Shaping a nanobody against an MmcQ/YjbR family protein

The starting design is a 117-residue nanobody that sets its three binding loops and part of its framework against the strands and loops of an MmcQ/YjbR family DNA-binding protein from Actinomycetota. All structures and outcomes here are computed predictions, not assay results.

Target: MRARELRALCLEFNAAVEEFPFGPETSVFKVLGKMFALSALDGTPLTVNLKCDPDDAIRLREEHPAIAPGYHMNKRHWNTVTVGELPDRMVRELVEDSYDLVVAGLPRAERLRLDRG

Starting design: EVQLVESGGGLVQTGGSLRLSCTASGSFADFYKMGWYRQVPGTQYELVAGIDSGLSAKYEDSVKGRFTISRDNAKNTLYLQMNSLKPEDTGMYYCAGLNMVLSTLSWGQGTQVTVSS

Computed backbone of the complex, before any changes:
Amino acid sequence: MRARELRALCLEFNAAVEEFPFGPETSVFKVLGKMFALSALDGTPLTVNLKCDPDDAIRLREEHPAIAPGYHMNKRHWNTVTVGELPDRMVRELVEDSYDLVVAGLPRAERLRLDRG
Amino acid sequence: EVQLVESGGGLVQTGGSLRLSCTASGSFADFYKMGWYRQVPGTQYELVAGIDSGLSAKYEDSVKGRFTISRDNAKNTLYLQMNSLKPEDTGMYYCAGLNMVLSTLSWGQGTQVTVSS
């Protein structure tokens, strides 16, 4: 998966937006004000930071060298994924899992808006 | 909710110096990237300087060599040392950070910097 495909994937989710709060080198993908993915899309190697259930994060890091504790961020809830070292379908599942986890943490009224719309 | 509070603004003559401080109500270890924004009258908000949790710093071109950002995670304090100040540096300065626990961008109330001719 290349940077353009990763960006497009992140933007496919309902109400997903891209922002650049610390300049154009770091894309921050949000749903209703909450971050679910961050990437330096022009970086080499291509990585994405994704939110993950803490128990799943430990298991994924043990099983996959491409999945590491979040680089300079909350390591309990965030992984750094080296995108080119995983099958595209797995990267898609990890991004979707991050999005779903963030949505599950939204206030009930906001979650209902996403479901109806 | 994490609050960011700025201090150290004021009135200074051209060529002078100021040191801005920003404190957090929560742990700075929860922030991936932090930085200083400013709004110069009649302009949009701009990122002046940013620093990650690994202490790698970046600067807007017009302040390189004059401003220094630093971060003390043990004291939960972010600093901006501003030297060789110019009238065009006049503006409201905001502390901001990507909080990875809350998955949000946190933003302070701002501190005024006024540089007289």

Numbering runs sequentially along each chain, without an antibody scheme, and residues are the binder's unless marked as the target's. Lys33, Leu47, Leu98 and Leu105 surround target Phe22. In CDR1, Tyr32 rests against target Leu38, His72 and Met73. In CDR3, Met100 reaches target Trp78, while Leu102 and Ser103 hydrogen-bond to the strand carrying target Lys34 and Met35. Each mutant is made from, and compared with, the best design so far.

In the model, does Lys58His in CDR2 tighten or loosen the complex? Neither, and it is set aside. Lysine forms a salt bridge with target Glu25, whereas histidine only grazes that residue and target Phe22, so the bridge seems dispensable.

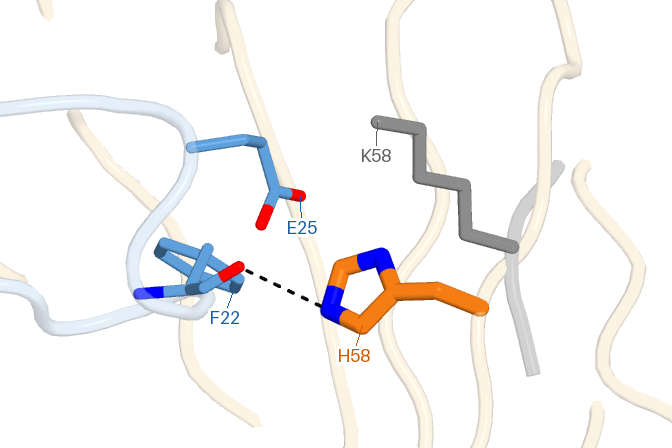
Lys58His beside target Phe22 and Glu25, with the old side chain gray, the new one orange and target residues blue. Only one of the repeated predictions is pictured each time, with dashes for its possible hydrogen bonds; the description keeps to bonds found in a majority of the models.

Would you expect Phe28Leu in CDR1 to push predicted affinity up or down? Neither direction, it seems, so Phe28 stays. Neither side chain makes lasting contact with the target.

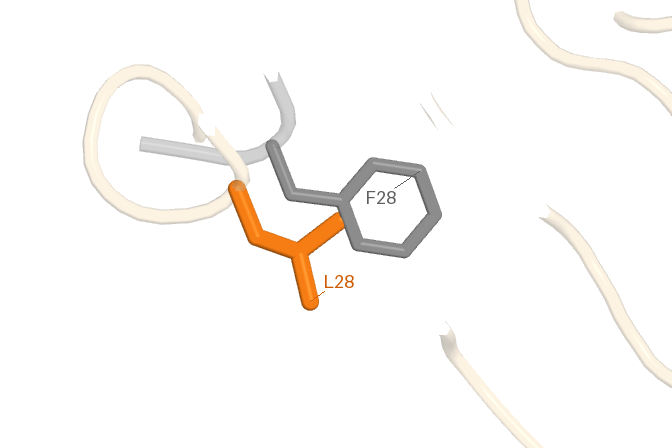
Phe28Leu, with no target residue near enough to draw.

How do Lys33Met, Ser56Arg and Asn99Asp, one in each loop, change predicted affinity? They probably raise it, and all are kept. Met33 lies against target Phe22 and Thr26 as lysine did, and an uncharged chain may suit that aromatic neighbor better. Position 56 still has no steady contact, and 99 still skims target Met35. Ser53 loses its hydrogen bond to target His72. No single change can be credited.

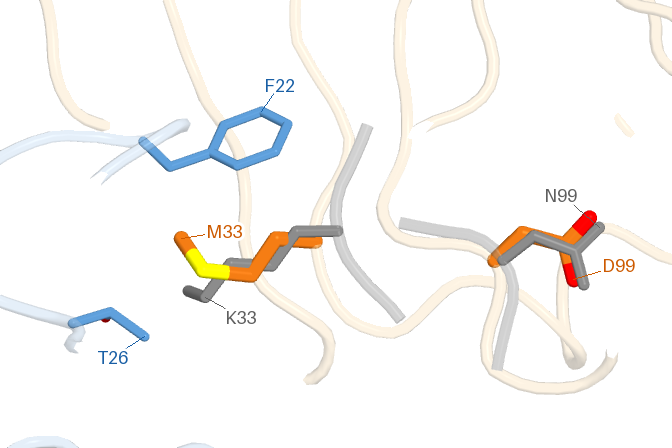
Lys33Met and Asn99Asp, with target Phe22 and Thr26.

Do Phe31Ala, Ser53Ala and Thr104Asp leave predicted binding intact? No, they impair it and are dropped. Position 31 stays marginal, and 53 shifts from target Tyr71 to His72. In CDR3, Asp104 turns a faint contact into a salt bridge with target Lys34, so the contacts do not explain the loss.

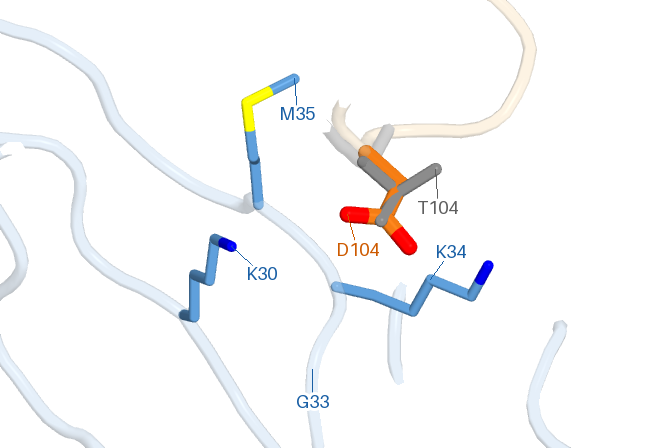
Thr104Asp with target Lys30, Gly33, Lys34 and Met35.

Do Met33Leu, Ser103Ala and Thr104Glu tighten or loosen the modelled complex? They loosen it, and none is kept. Leu33 retains methionine's partners, and Glu104 pairs with target Lys34. Ala103 keeps the backbone bond to target Met35 but lacks the hydroxyl that bonded to target Lys51. Which change does the harm is unclear.

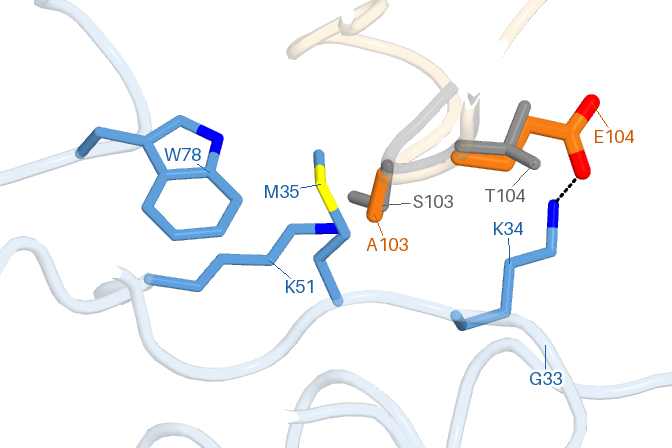
Ser103Ala and Thr104Glu with target Gly33, Lys34, Met35, Lys51 and Trp78.

Do Asp30Ser, Asp99Ile and Leu102Arg move predicted affinity up or down? Far down, with no reliable placement on the target, so they are discarded. Both aspartates made only light contact, while the Leu102 backbone bonded to target Lys34. Arginine beside that lysine may be repelled, though this is not tested alone.

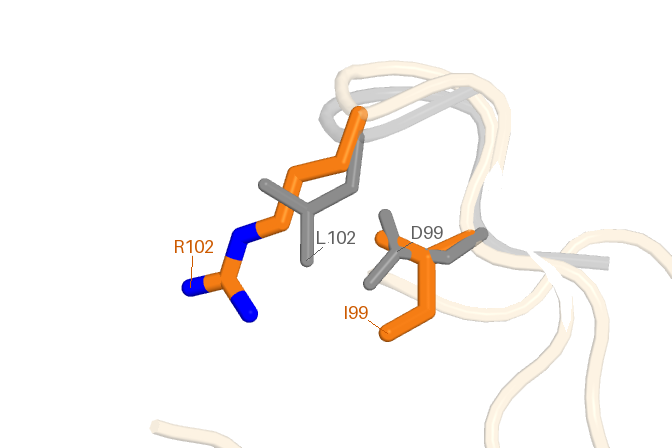
Leu102Arg and Asp99Ile, with no target residue near enough to draw.

What do Phe31Ala, Ser53Ala and Lys58His do to predicted affinity? They probably raise it, and this mutant becomes the best design so far. His58 gives up lysine's bonds to target Phe22 and Glu25 and lies along target Gly23, Pro24 and Glu25. Ala53 touches target His72 as well as Tyr71, and Ala31 remains peripheral. Asp30 and the Tyr32 backbone gain hydrogen bonds to target His72, suggesting that the smaller side chains let CDR1 settle closer.

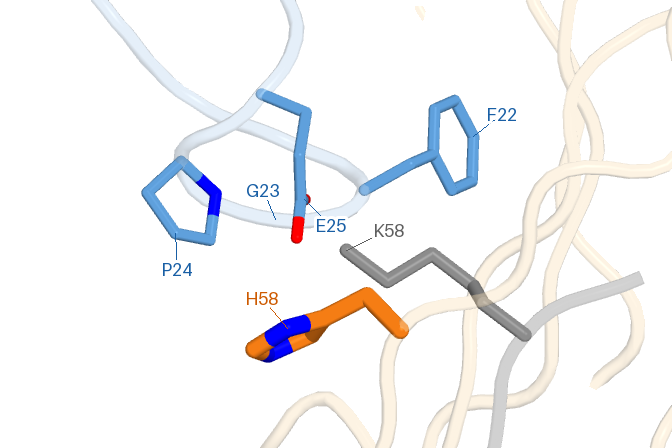
Lys58His with target Phe22, Gly23, Pro24 and Glu25.

Does predicted binding survive Asp30Leu, Arg56Lys and Leu105Trp? No, it is badly impaired, the model finds no convincing arrangement, and the mutant is dropped. Leucine cannot make Asp30's hydrogen bond to target His72. Lysine shortens the reach of Arg56, which by now pairs with target Asp42. Tryptophan may be too bulky where Leu105 met target Pro21 and Phe22.

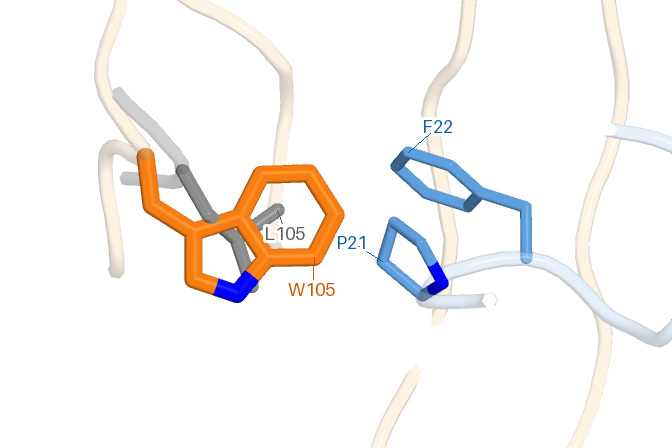
Leu105Trp with target Pro21 and Phe22.

In the model, do Tyr32Val, Gly50Leu and Leu102Lys tighten or loosen the complex? They loosen it greatly, leaving its geometry uncertain, and are rejected. Valine is probably too small to span target Leu38, Tyr71, His72 and Met73 as tyrosine did. Leu50 adds bulk to CDR2 near target Phe22, and Lys102 brings positive charge toward target Lys34. Any of these could contribute.

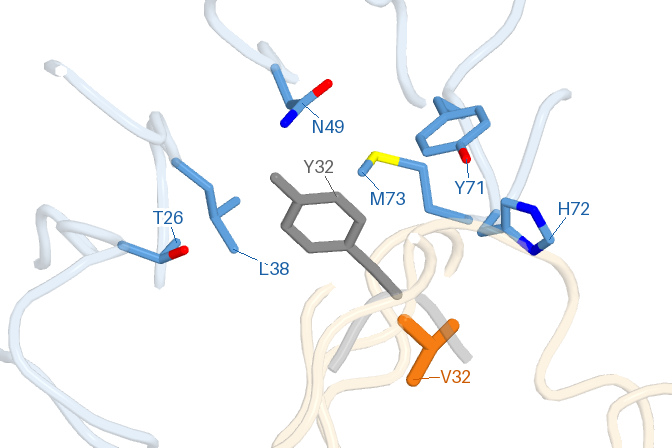
Tyr32Val, laid onto the earlier design's pose, with target Thr26, Leu38, Asn49, Tyr71, His72 and Met73.

Which way would you expect Gly50Asp, Gly54Ala and Ala96Thr to push predicted affinity? Sharply down, so none is kept. Asp50 presses a charge against target Phe22, which glycine hardly reached, while Thr96 loses most of alanine's contact with that ring. Position 54 still brushes target Tyr71. Asp30 lets go of target His72 and Met33 of target Thr26, perhaps because crowding shifts the binder.

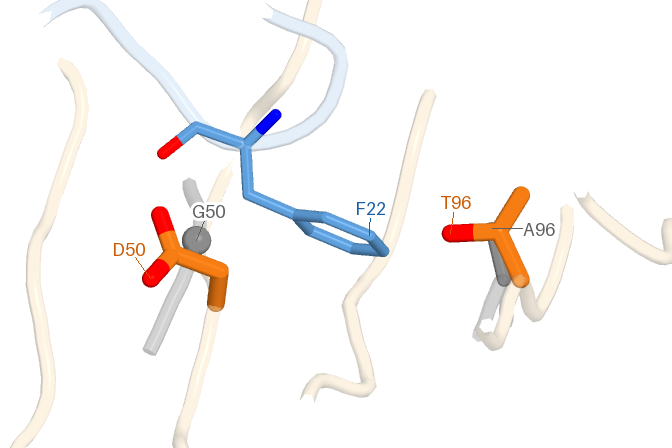
Gly50Asp and Ala96Thr with target Phe22.

How does Thr104Asp alone change predicted affinity? It probably leaves it unchanged, and threonine stays. Contact with target Lys34 gives way to a salt bridge with target Lys30, while Val101 leaves target Asn74. The new charge pair brings no net benefit.

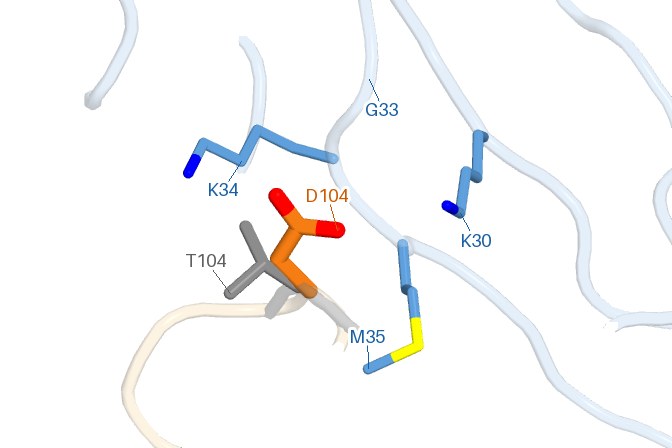
Thr104Asp with target Lys30, Gly33, Lys34 and Met35.

Does Phe28Leu, made in the present design, leave predicted binding intact? Yes, and it improves it, so Leu28 is carried forward. Neither residue holds the target, and Tyr32 and Ser103 lose side contacts with target Leu38 and Met35, respectively. The contacts do not explain the gain. Since this change was neutral earlier, it may act through the shape of the altered CDR1.

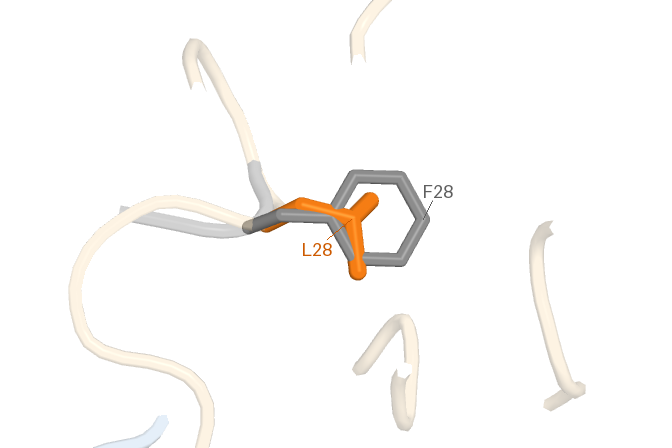
Phe28Leu, with no target residue within drawing range.

Do Asp30Asn, Gly50Ile and Leu102Phe tighten or loosen the computed complex? They loosen it severely, no dependable fit emerges, and they are dropped. Asparagine removes the charge beside target His72, isoleucine may crowd target Phe22, and phenylalanine enlarges the residue whose backbone bonded to target Lys34. Their effects cannot be separated.

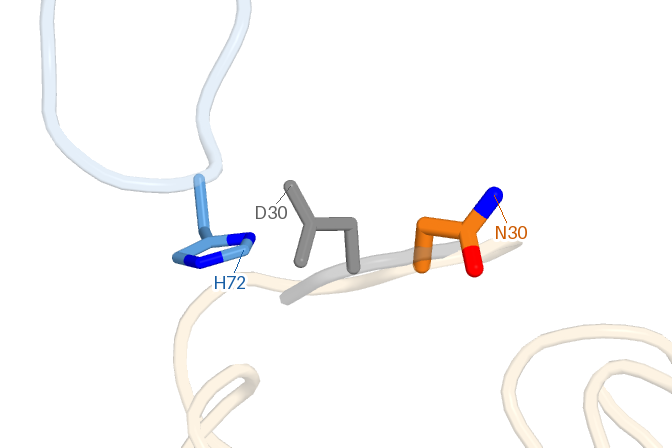
Asp30Asn with target His72.

Do Gly50Lys, Leu98Ile and Asp99Trp send predicted affinity up or down? Far down, and the mutant, which the model cannot place with confidence, is discarded. Leu98 lay against target Phe22 and Met35, where isoleucine's earlier branch may fit poorly. Lys50 and Trp99 put large side chains where contact with those residues was only glancing.

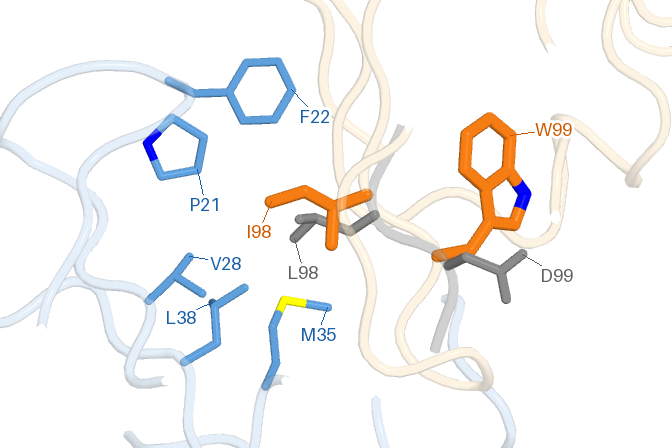
Leu98Ile and Asp99Trp with target Pro21, Phe22, Val28, Met35 and Leu38.

How does Gly50Arg alone affect predicted affinity? It probably lowers it greatly, so glycine stays. Arginine gains packing and a hydrogen bond to the backbone of target Phe22, plus a salt bridge with target Glu25. However, Tyr32, Met33 and Arg56 lose packing on target His72, Thr26 and Glu25, respectively. Every mutant with a side chain at 50 fares badly, which suggests there is little room for one.

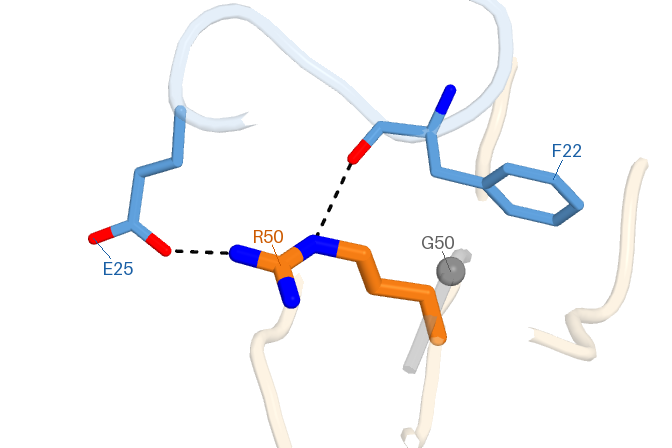
Gly50Arg with target Phe22 and Glu25.

Do Tyr32Arg, Ala96Ile and Leu98Phe leave predicted binding intact? No, they impair it heavily and are rejected. Arg32 keeps the backbone bond to target His72 but trades target Met73 for Leu38. Ile96 and Phe98 keep their partners, yet their bulk around target Phe22 may displace CDR3, since Val101 loses target Asn74 and Ser103 its bond to target Lys51.

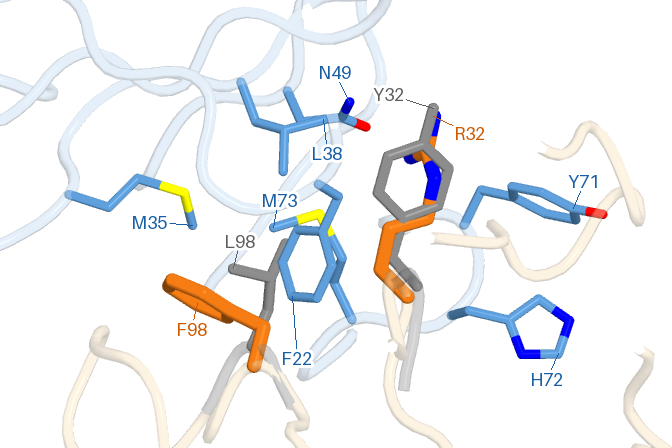
Tyr32Arg and Leu98Phe with target Phe22, Met35, Leu38, Asn49, Tyr71, His72 and Met73.

In the model, does Ser103Ala alone tighten or loosen the complex? Neither, and serine is retained. The hydrogen bond to target Lys51 goes, but the backbone bond to target Met35 and the packing on target Lys34 remain. The hydroxyl appears optional.

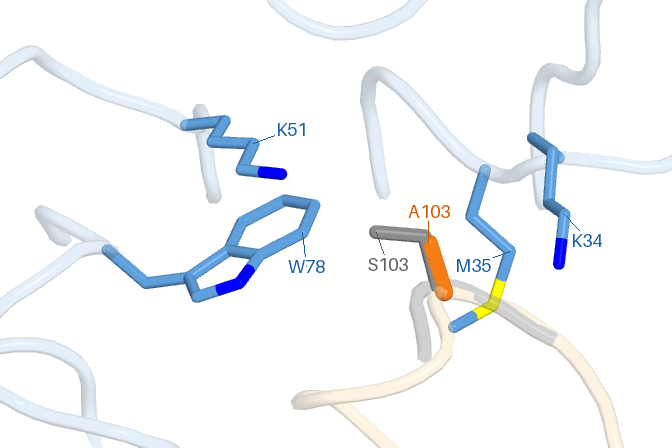
Ser103Ala with target Lys34, Met35, Lys51 and Trp78.

Would you expect Asp30Leu alone to push predicted affinity up or down? Down, so aspartate stays. It packs and hydrogen-bonds against target His72, whereas leucine only brushes target His72 and Met73. A polar partner seems to suit this histidine better.

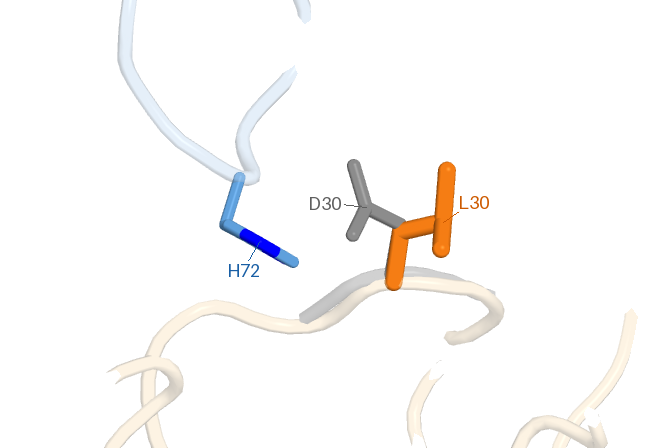
Asp30Leu with target His72.

The best design overall carries Phe28Leu, Phe31Ala, Lys33Met, Ser53Ala, Ser56Arg, Lys58His and Asn99Asp. It is predicted to bind far better than the start, with a confidently modelled interface.

Final design: EVQLVESGGGLVQTGGSLRLSCTASGSLADAYMMGWYRQVPGTQYELVAGIDAGLRAHYEDSVKGRFTISRDNAKNTLYLQMNSLKPEDTGMYYCAGLDMVLSTLSWGQGTQVTVSS

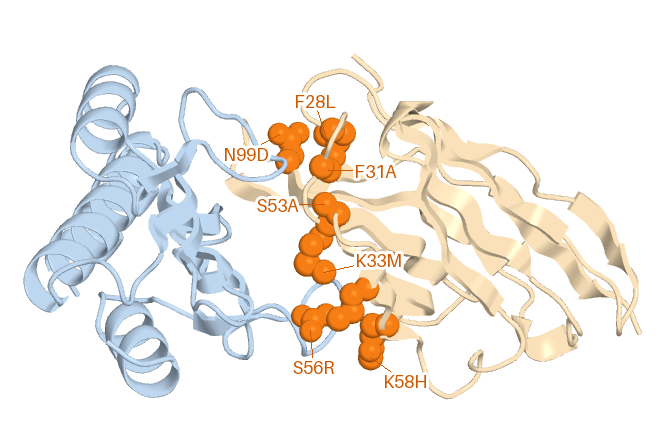
The final complex, with the target pale blue, the binder pale orange and side chains that differ from the start as orange spheres.

The predictions favor a snug, largely nonpolar cradle for target Phe22, built from Met33, Tyr37, Leu47, Ala96, Leu98 and Leu105, with glycine at 50 leaving space. At target Tyr71, His72 and Met73, they favor the aromatic Tyr32 and the hydrogen-bonding Asp30. Alanines at 31 and 53 and His58, beside target Gly23 and Pro24, help as a set, and Arg56 supplies a positive partner for target Asp42. In CDR3, Met100 reaches target Met35, Met73 and Trp78, while positions 102 and 103 hold the target strand through their backbones, with serine or alanine acceptable at 103.

The predictions argue against a side chain at 50 or leucine at 30. Less certainly, because these changes come only in groups, they discourage replacing Tyr32 or Leu102 and adding bulk at 96, 98, 99 or 105. Extra salt bridges from 50 or 104 bring no predicted gain, so preserving the close fit appears to matter more than adding charge pairs.